The target is a type II toxin-antitoxin system RelE/ParE family toxin from Enterococcus diestrammenae.

Target sequence: MAVFTIGYTQQFYQSLAELVSWWEEELLFTEAEISRFVTLIYDSLQKVRHFPKMYPEVSEVYGFTQPTHRIVIGKALALFYRVDEARQVIVVGRIFQTKQLKLQF

Starting nanobody, numbered sequentially along its chain: QVQLQESGGGLVQPGGSLRLSCAASGSTISSMVAGWYRQAPGKQRELVAAISSNGRTRYADSVKGRFTISRDNAKNTVYLQMNSLKPEDTAVYYCTAIDAKTLAFYWGQGTQVTVSS

The two are predicted to dock like this:
Amino acid sequence: MAVFTIGYTQQFYQSLAELVSWWEEELLFTEAEISRFVTLIYDSLQKVRHFPKMYPEVSEVYGFTQPTHRIVIGKALALFYRVDEARQVIVVGRIFQTKQLKLQF
Amino acid sequence: QVQLQESGGGLVQPGGSLRLSCAASGSTISSMVAGWYRQAPGKQRELVAAISSNGRTRYADSVKGRFTISRDNAKNTVYLQMNSLKPEDTAVYYCTAIDAKTLAFYWGQGTQVTVSS
């Protein structure tokens, strides 16, 4: 099987930073609890490197013109990614709460 | 999977005290962030107090120094001690628990607190 590399977007880094700040400052999560979520995010992306299409395509639901997949982490958190087959790259977009709609990549 | 039941609400005079209890069932909440929110008639629901799994606390400015959140993990229970109560504290008080592992939010049914002369 082909093994893809991971390309993180600025939208991923910014949205993750916003979530971590919200978890720490408003939800009072401990550093260990936050670290566990961050680890789950990266571990899920490692699986996608080997199985790029294992998660459902959600392009139409969110109004994207490019094929876009969504990973659900826990019960309320998700992230977008796209598969660049030609370059063998997983392009990682925004991380968000699953009940949000009308999101950009 | 987690059910929260509040108790201890009621009618109290200004300057009085009440202690709210929140019993959790279905699963232990010791690893969760517990909290109390309140909603007065015609107002938005607001955070009153929160307590993390390791005991760190946060209070709304309007209740600092008067209210104390605590937890007894052996009893799977969260408390809100409310002292020096004011008419402005009149609201329905809701217990919450937030599972940091799943980001699941659990809410109780609410208990009425009325502060009136």
């Amino acid at each position: 099987m082909a093994v893809f590399t991971i390309g993180y977007t600025q939208q991923f880094y910014q949205s993750l930073a916003e979530l971590v700040s919200w978890w720490e400052e408003e939800l009072l999560f401990t550093e260990a609890e936050i670290s566990r979520f961050v680890t789950l995010i990266y571990d899920s992306l490692q699986k996608v490197r080997h199985f790029p299409k294992m998660y459902p395509e959600v392009s139409e639901v969110y109004g994207f013109t490019q094929p876009t997949h969504r990973i659900v982490i826990g019960k309320a958190l998700a992230l977008f990614y796209r598969v660049d087959e030609a370059r063998q790259v997983i392009v990682v977009g925004r991380i968000f709460q699953t009940k949000q709609l009308k999101l950009q990549f | 999977q987690v059910q929260l039941q509040e108790s201890g609400g009621g009618l109290v005079q200004p300057g009085g005290s009440l202690r709210l209890s929140c019993a959790a069932s279905g699963s232990t909440i010791s690893s969760m962030v517990a909290g109390w929110y309140r909603q007065a008639p015609g107002k938005q629901r607001e955070l009153v107090a929160a307590i993390s799994s390791n005991g760190r606390t946060r209070y709304a400015d309007s209740v600092k120094g008067r209210f104390t959140i605590s937890r007894d993990n052996a009893k799977n229970t969260v408390y809100l001690q409310m002292n020096s109560l004011k008419p402005e504290d009149t609201a329905v008080y809701y217990c919450t628990a937030i599972d940091a592992k799943t980001l699941a939010f659990y809410w109780g049914q609410g208990t009425q607190v009325t502060v009136s002369s």

All structures and binding effects here are computed predictions, not measurements.

## Candidate 1: S31Y

What happens when S31Y puts a large aromatic ring in the binder's CDR1?

Prediction: The modelled interaction is about the same, and the starting design remains the baseline. Neither version is placed reliably on the target, so there are no contacts to compare.

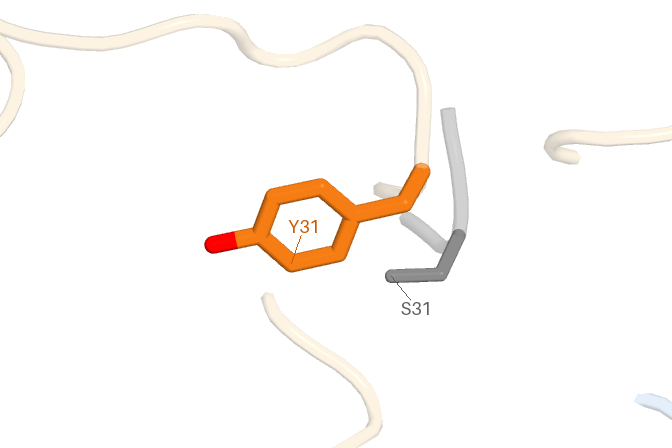
S31Y, with the old side chain in gray and the new in orange; target residues, blue in close-ups, are too distant to appear here. These views use one predicted model apiece and draw its polar contacts as dashes; the discussion ignores those that don't recur across predictions.

## Candidate 2: S31F/L103P

How does the binder fare with S31F/L103P, pairing phenylalanine in CDR1 with proline in CDR3?

Prediction: The modelled interaction gets weaker, and both changes are dropped. Proline restricts the backbone and removes a hydrogen bond donor, but without a dependable pose, neither change can be singled out.

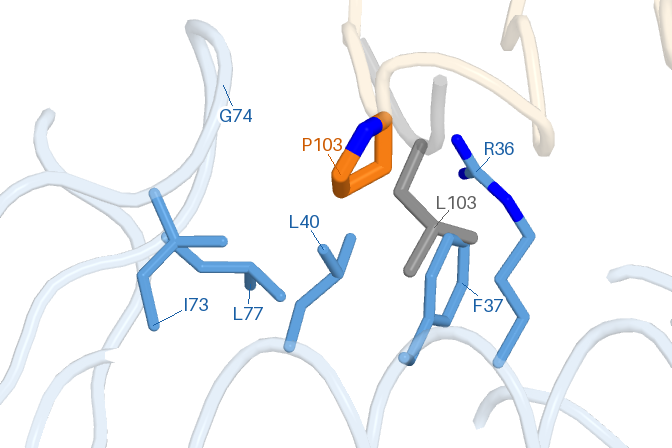
L103P, with the old binder overlaid on the new pose, near target R36, F37, I73 and L77.

## Candidate 3: A100L/T102S

What follows from A100L/T102S, which enlarges one CDR3 side chain and trims another?

Prediction: The predicted effect is negative, so the baseline stays. The binder's placement is still uncertain, leaving no contacts to explain the decline.

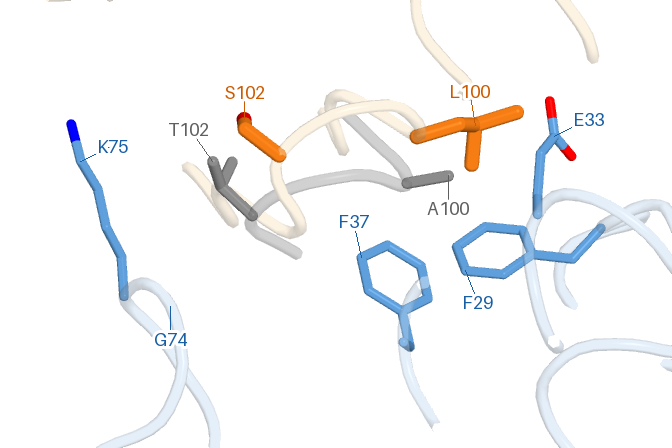
A100L/T102S beside target F29, E33, F37, G74 and K75.

## Candidate 4: T102W

Does a bulky tryptophan in CDR3, T102W, make a difference?

Prediction: The predicted effect is neutral, and the change is not kept. The extra aromatic surface does not settle the binder into a reliable pose.

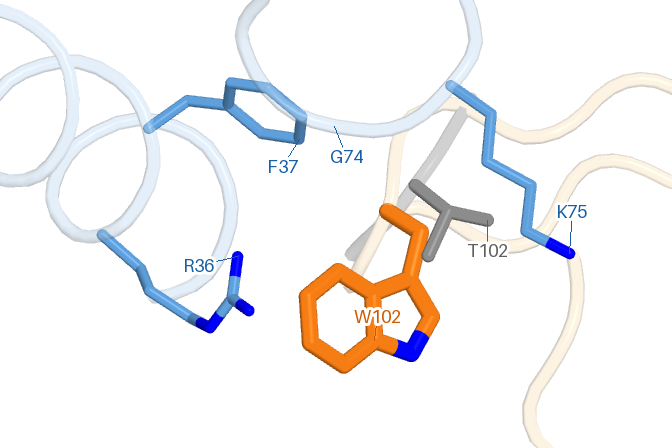
T102W with target R36, F37, G74 and K75.

## Candidate 5: R56H/T102S

What if R56H/T102S combines a histidine in CDR2 with serine in CDR3?

Prediction: The modelled interaction weakens, and the starting design stays. No trustworthy pose shows why. Both candidates containing T102S lose ground, but each carries another change, so serine is only a suspect.

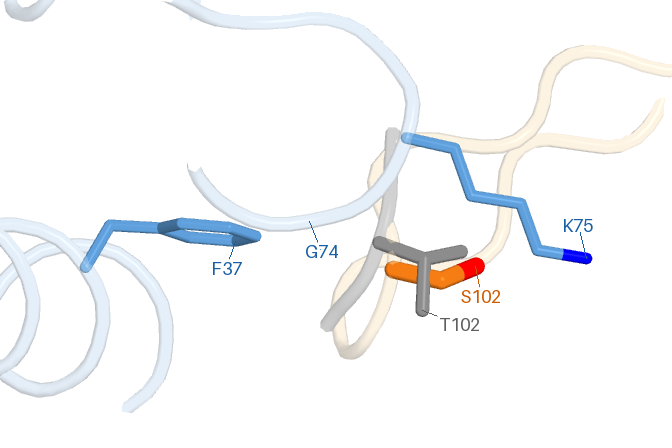
T102S next to target F37, G74 and K75.

## Candidate 6: K101Q/T102E

K101Q/T102E removes a positive charge from CDR3 and adds a negative one. How does the interaction respond?

Prediction: The modelled interaction gets stronger, and this becomes the baseline. A well-defined pose now appears. Binder Q101 rests against target R36 and hydrogen bonds to it through both backbone and side chain, while binder E102 lies against target K75 and forms a salt bridge with it.

Both target residues are positively charged, so losing lysine may relieve repulsion while glutamate adds attraction. The two changes arrive together, and their contributions cannot be separated.

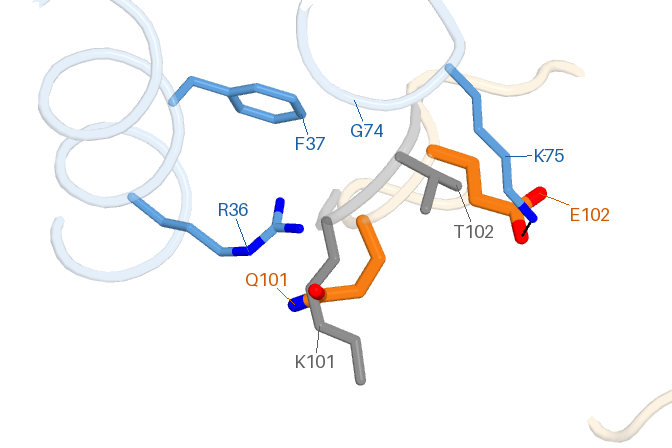
K101Q/T102E alongside target R36, F37, G74 and K75.

## Candidate 7: V33Y/I98L

What comes of V33Y/I98L, with a larger side chain in CDR1 and a differently branched one in CDR3?

Prediction: The predicted effect is strongly negative, and the pair is discarded. In the baseline, binder V33 and I98 both sit against the hydrophobic target residues L27 and F29. Afterward, the pose becomes uncertain. Tyrosine may crowd this patch, although leucine's shape could also matter.

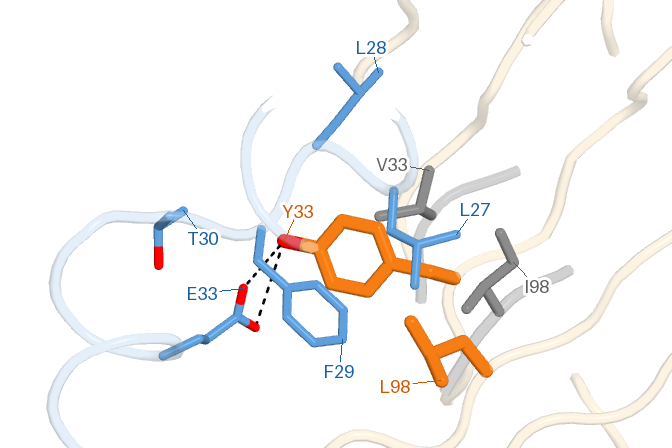
V33Y/I98L near target L27, L28, F29, T30 and E33.

## Candidate 8: S53V/N54Y

How does S53V/N54Y play out, replacing two small polar CDR2 residues with valine and tyrosine?

Prediction: The modelled interaction gets weaker, leaving the baseline in place. Binder S53 only grazes target E33, as binder N54 does target T30, yet the changed binder has no reliable placement. Bulkier, more hydrophobic groups may be a poor match for this polar edge.

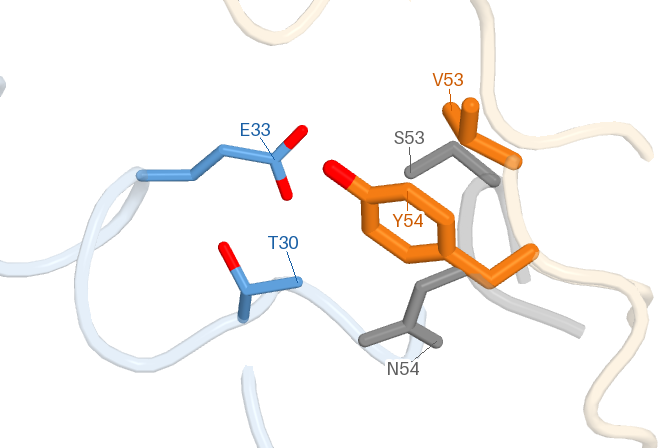
S53V/N54Y with target T30 and E33.

## Candidate 9: R58K/I98M

R58K/I98M keeps a positive charge in CDR2 and a hydrophobic residue in CDR3. What do the new shapes do?

Prediction: The predicted effect is positive, and both changes join the baseline. Like the arginine before it, binder K58 hydrogen bonds to the backbone of target E25 and touches target L28, and it now also leans against E25. Binder M98 retains the contacts with target L27 and F29.

Elsewhere, binder framework residue Y37 gains hydrogen bonds to target W22 and E26, and binder L103 gains a backbone hydrogen bond with target K75, while binder Q101 loses its packing against target R36. The flexible, unbranched replacements may let the surfaces settle together differently, though neither is tested alone.

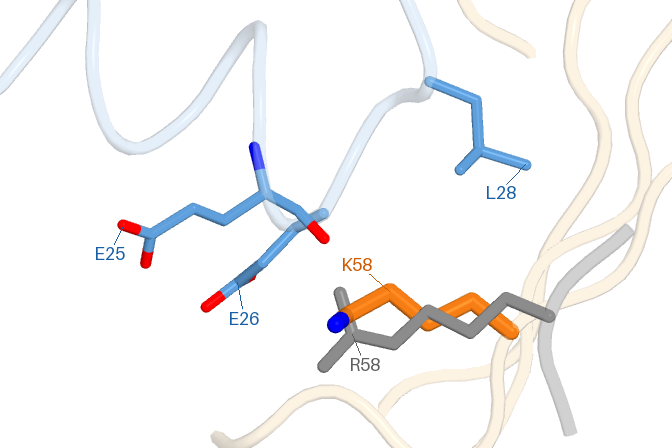
R58K beside target E25, E26 and L28.

## Candidate 10: R56W

What is the effect of R56W, exchanging a charged CDR2 residue for an aromatic one?

Prediction: The modelled interaction strengthens, and R56W is carried forward. Local contacts do little to explain this, since both arginine and tryptophan merely brush target L28. Binder M98 gains contact with target W22, so the benefit may be indirect.

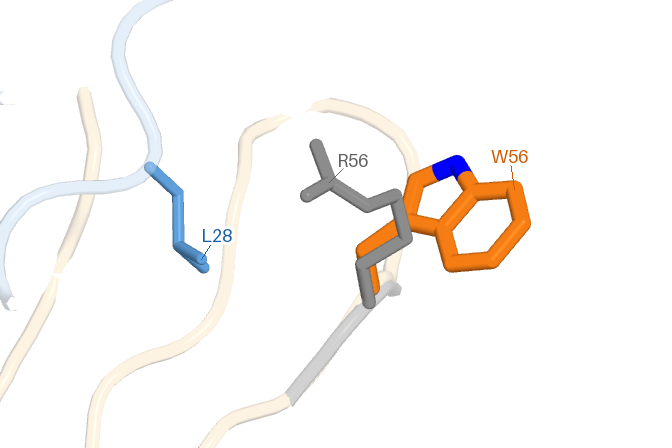
R56W next to target L28.

## Candidate 11: L103F

Does it matter if L103F swaps a CDR3 leucine for phenylalanine?

Prediction: The predicted effect is positive, making this the baseline. Binder L103 touches target W23, F37, I73, G74 and L77. The phenylalanine keeps W23, F37 and L77, gives up I73 and G74, and adds target R36. Its backbone still hydrogen bonds with target A76, though no longer with K75, and binder F105 now reaches target Q97.

A broad, flat ring plausibly fits this partly aromatic surface better than leucine does. Some contacts disappear, which suggests that fit matters more than the number of neighbors.

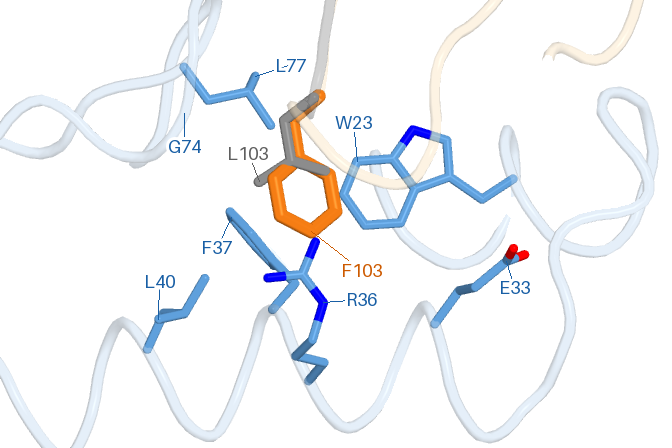
L103F among target residues including W23, R36, F37 and L77.

## Candidate 12: Q101Y

What happens when Q101Y alone introduces tyrosine into CDR3?

Prediction: The modelled interaction gets much weaker, so glutamine stays. In the baseline, binder Q101 hydrogen bonds to target R36 through its backbone. Tyrosine could in principle do the same, yet the pose becomes unreliable. The ring may be hard to accommodate in the loop as it stands.

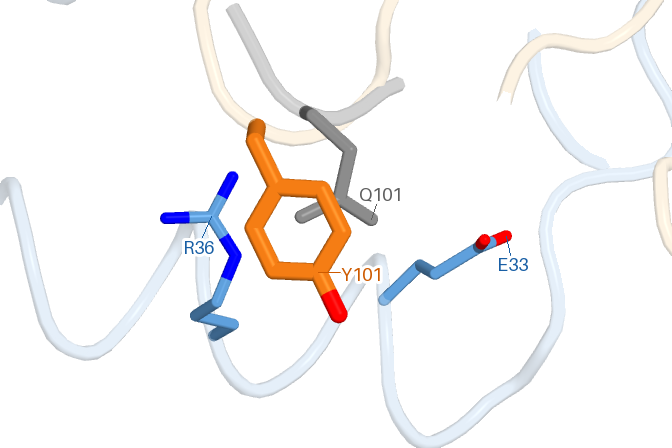
Q101Y with target E33 and R36.

## Candidate 13: E102Y/F103V

How does the binder respond to E102Y/F103V, which moves the aromatic ring one position earlier in CDR3?

Prediction: A large negative effect is predicted, and neither change is kept. In the baseline, binder E102 lies against target K75 with their backbones hydrogen bonded, and binder F103 nestles among target W23, R36, F37 and L77. No dependable pose remains afterward. Losing the negative charge, shrinking the hydrophobic side chain, or both could be responsible.

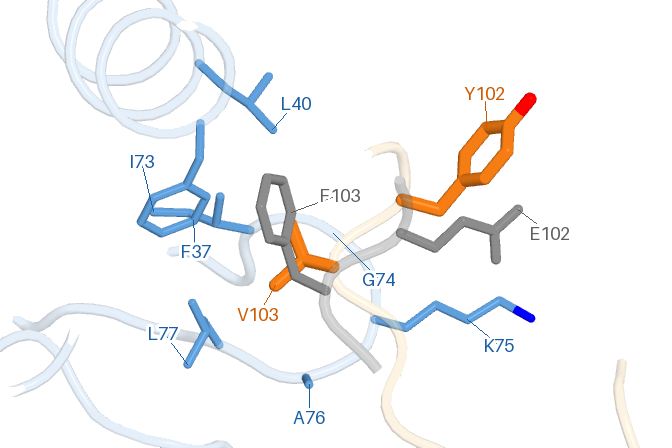
E102Y/F103V near target residues including F37, K75, A76 and L77.

## Candidate 14: A100T/Q101Y

What if the CDR3 tyrosine comes with a neighboring threonine, as A100T/Q101Y?

Prediction: The modelled interaction is essentially unchanged, and the baseline stands. Binder T100 keeps alanine's contacts with target F29 and E33, but trades a backbone hydrogen bond to target R36 for a hydrogen bond to E33. Binder Y101 keeps its position's backbone bond to R36 and also rests against that residue.

Other contacts shift both ways: for example, binder F103 gains target F29 while binder V33 loses it. Since Q101Y alone is strongly unfavorable, threonine appears to compensate, perhaps by repositioning the loop. A change's effect can depend on its neighbors.

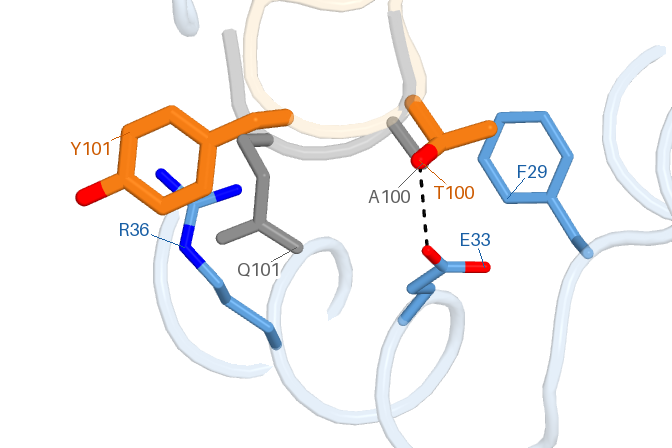
A100T/Q101Y beside target F29, E33 and R36.

## Candidate 15: S31T/N54S

What results from S31T/N54S, two conservative polar swaps in CDR1 and CDR2?

Prediction: The modelled interaction becomes far weaker, and the pair is dropped. Neither position has a consistent target contact before or after. Binder F105 loses its contact with target Q97, but that hardly explains so large a decline.

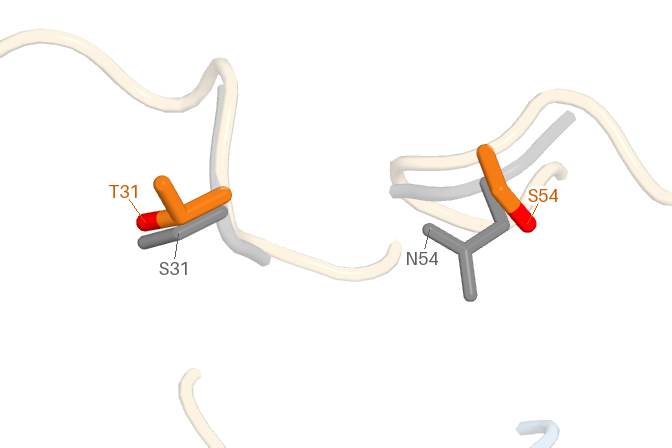
S31T/N54S, with no target residue near enough to be drawn.

## Candidate 16: M32K/Q101Y

How does the CDR3 tyrosine fare alongside a CDR1 lysine, in M32K/Q101Y?

Prediction: The predicted effect is strongly negative, so the baseline is retained. Binder M32 has no lasting target contact, while binder Q101 has its backbone bond to target R36. With both changed, placement becomes uncertain. This resembles Q101Y alone, suggesting that lysine does not compensate as A100T appears to.

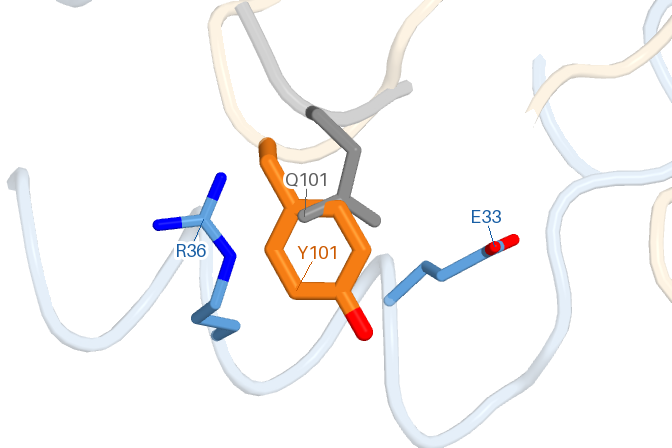
Q101Y near target E33 and R36.

## The final design

The best design is candidate 11, carrying R56W/R58K/I98M/K101Q/T102E/L103F. Its modelled interaction is far stronger than the starting design's, and its interface is predicted with confidence.

Final sequence: QVQLQESGGGLVQPGGSLRLSCAASGSTISSMVAGWYRQAPGKQRELVAAISSNGWTKYADSVKGRFTISRDNAKNTVYLQMNSLKPEDTAVYYCTAMDAQEFAFYWGQGTQVTVSS

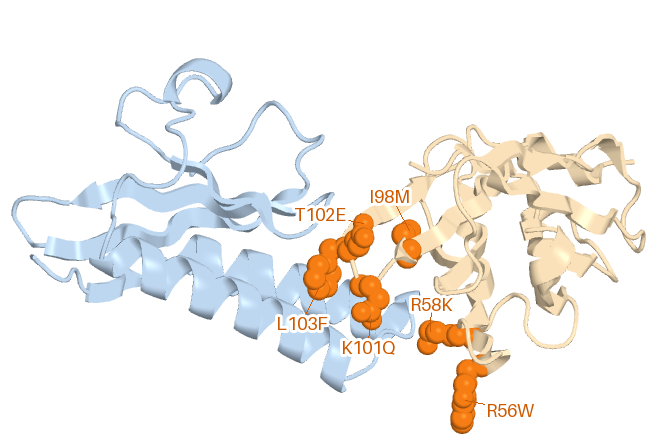
The whole final complex, with the target in pale blue, the binder in pale orange and side chains that differ from the start as orange spheres.

## What this target wants from a binder

The predictions favor hydrophobic side chains over target W22, W23, L27, F29, F37 and L77. Binder V33, M98, F103 and F105 cover this surface, with phenylalanine preferred to leucine at 103.

Beside target R36 and K75, they favor neutral Q101 paired with acidic E102 in the binder. Backbone hydrogen bonds from binder positions 100 to 103 hold this stretch to target R36, K75 and A76. The earlier salt bridge is absent from the final model, so loop shape may matter alongside charge.

Around target E25 and E26, binder K58 and Y37 supply hydrogen bonds, while small A50 and S52 in the binder sit against target L28. Tryptophan is favored over arginine at binder position 56, despite little direct contact.

The predictions argue against Q101Y without A100T, and against the pairs V33Y/I98L, S53V/N54Y and E102Y/F103V. They also disfavor S31T/N54S, so even mild changes outside the contact surface need checking.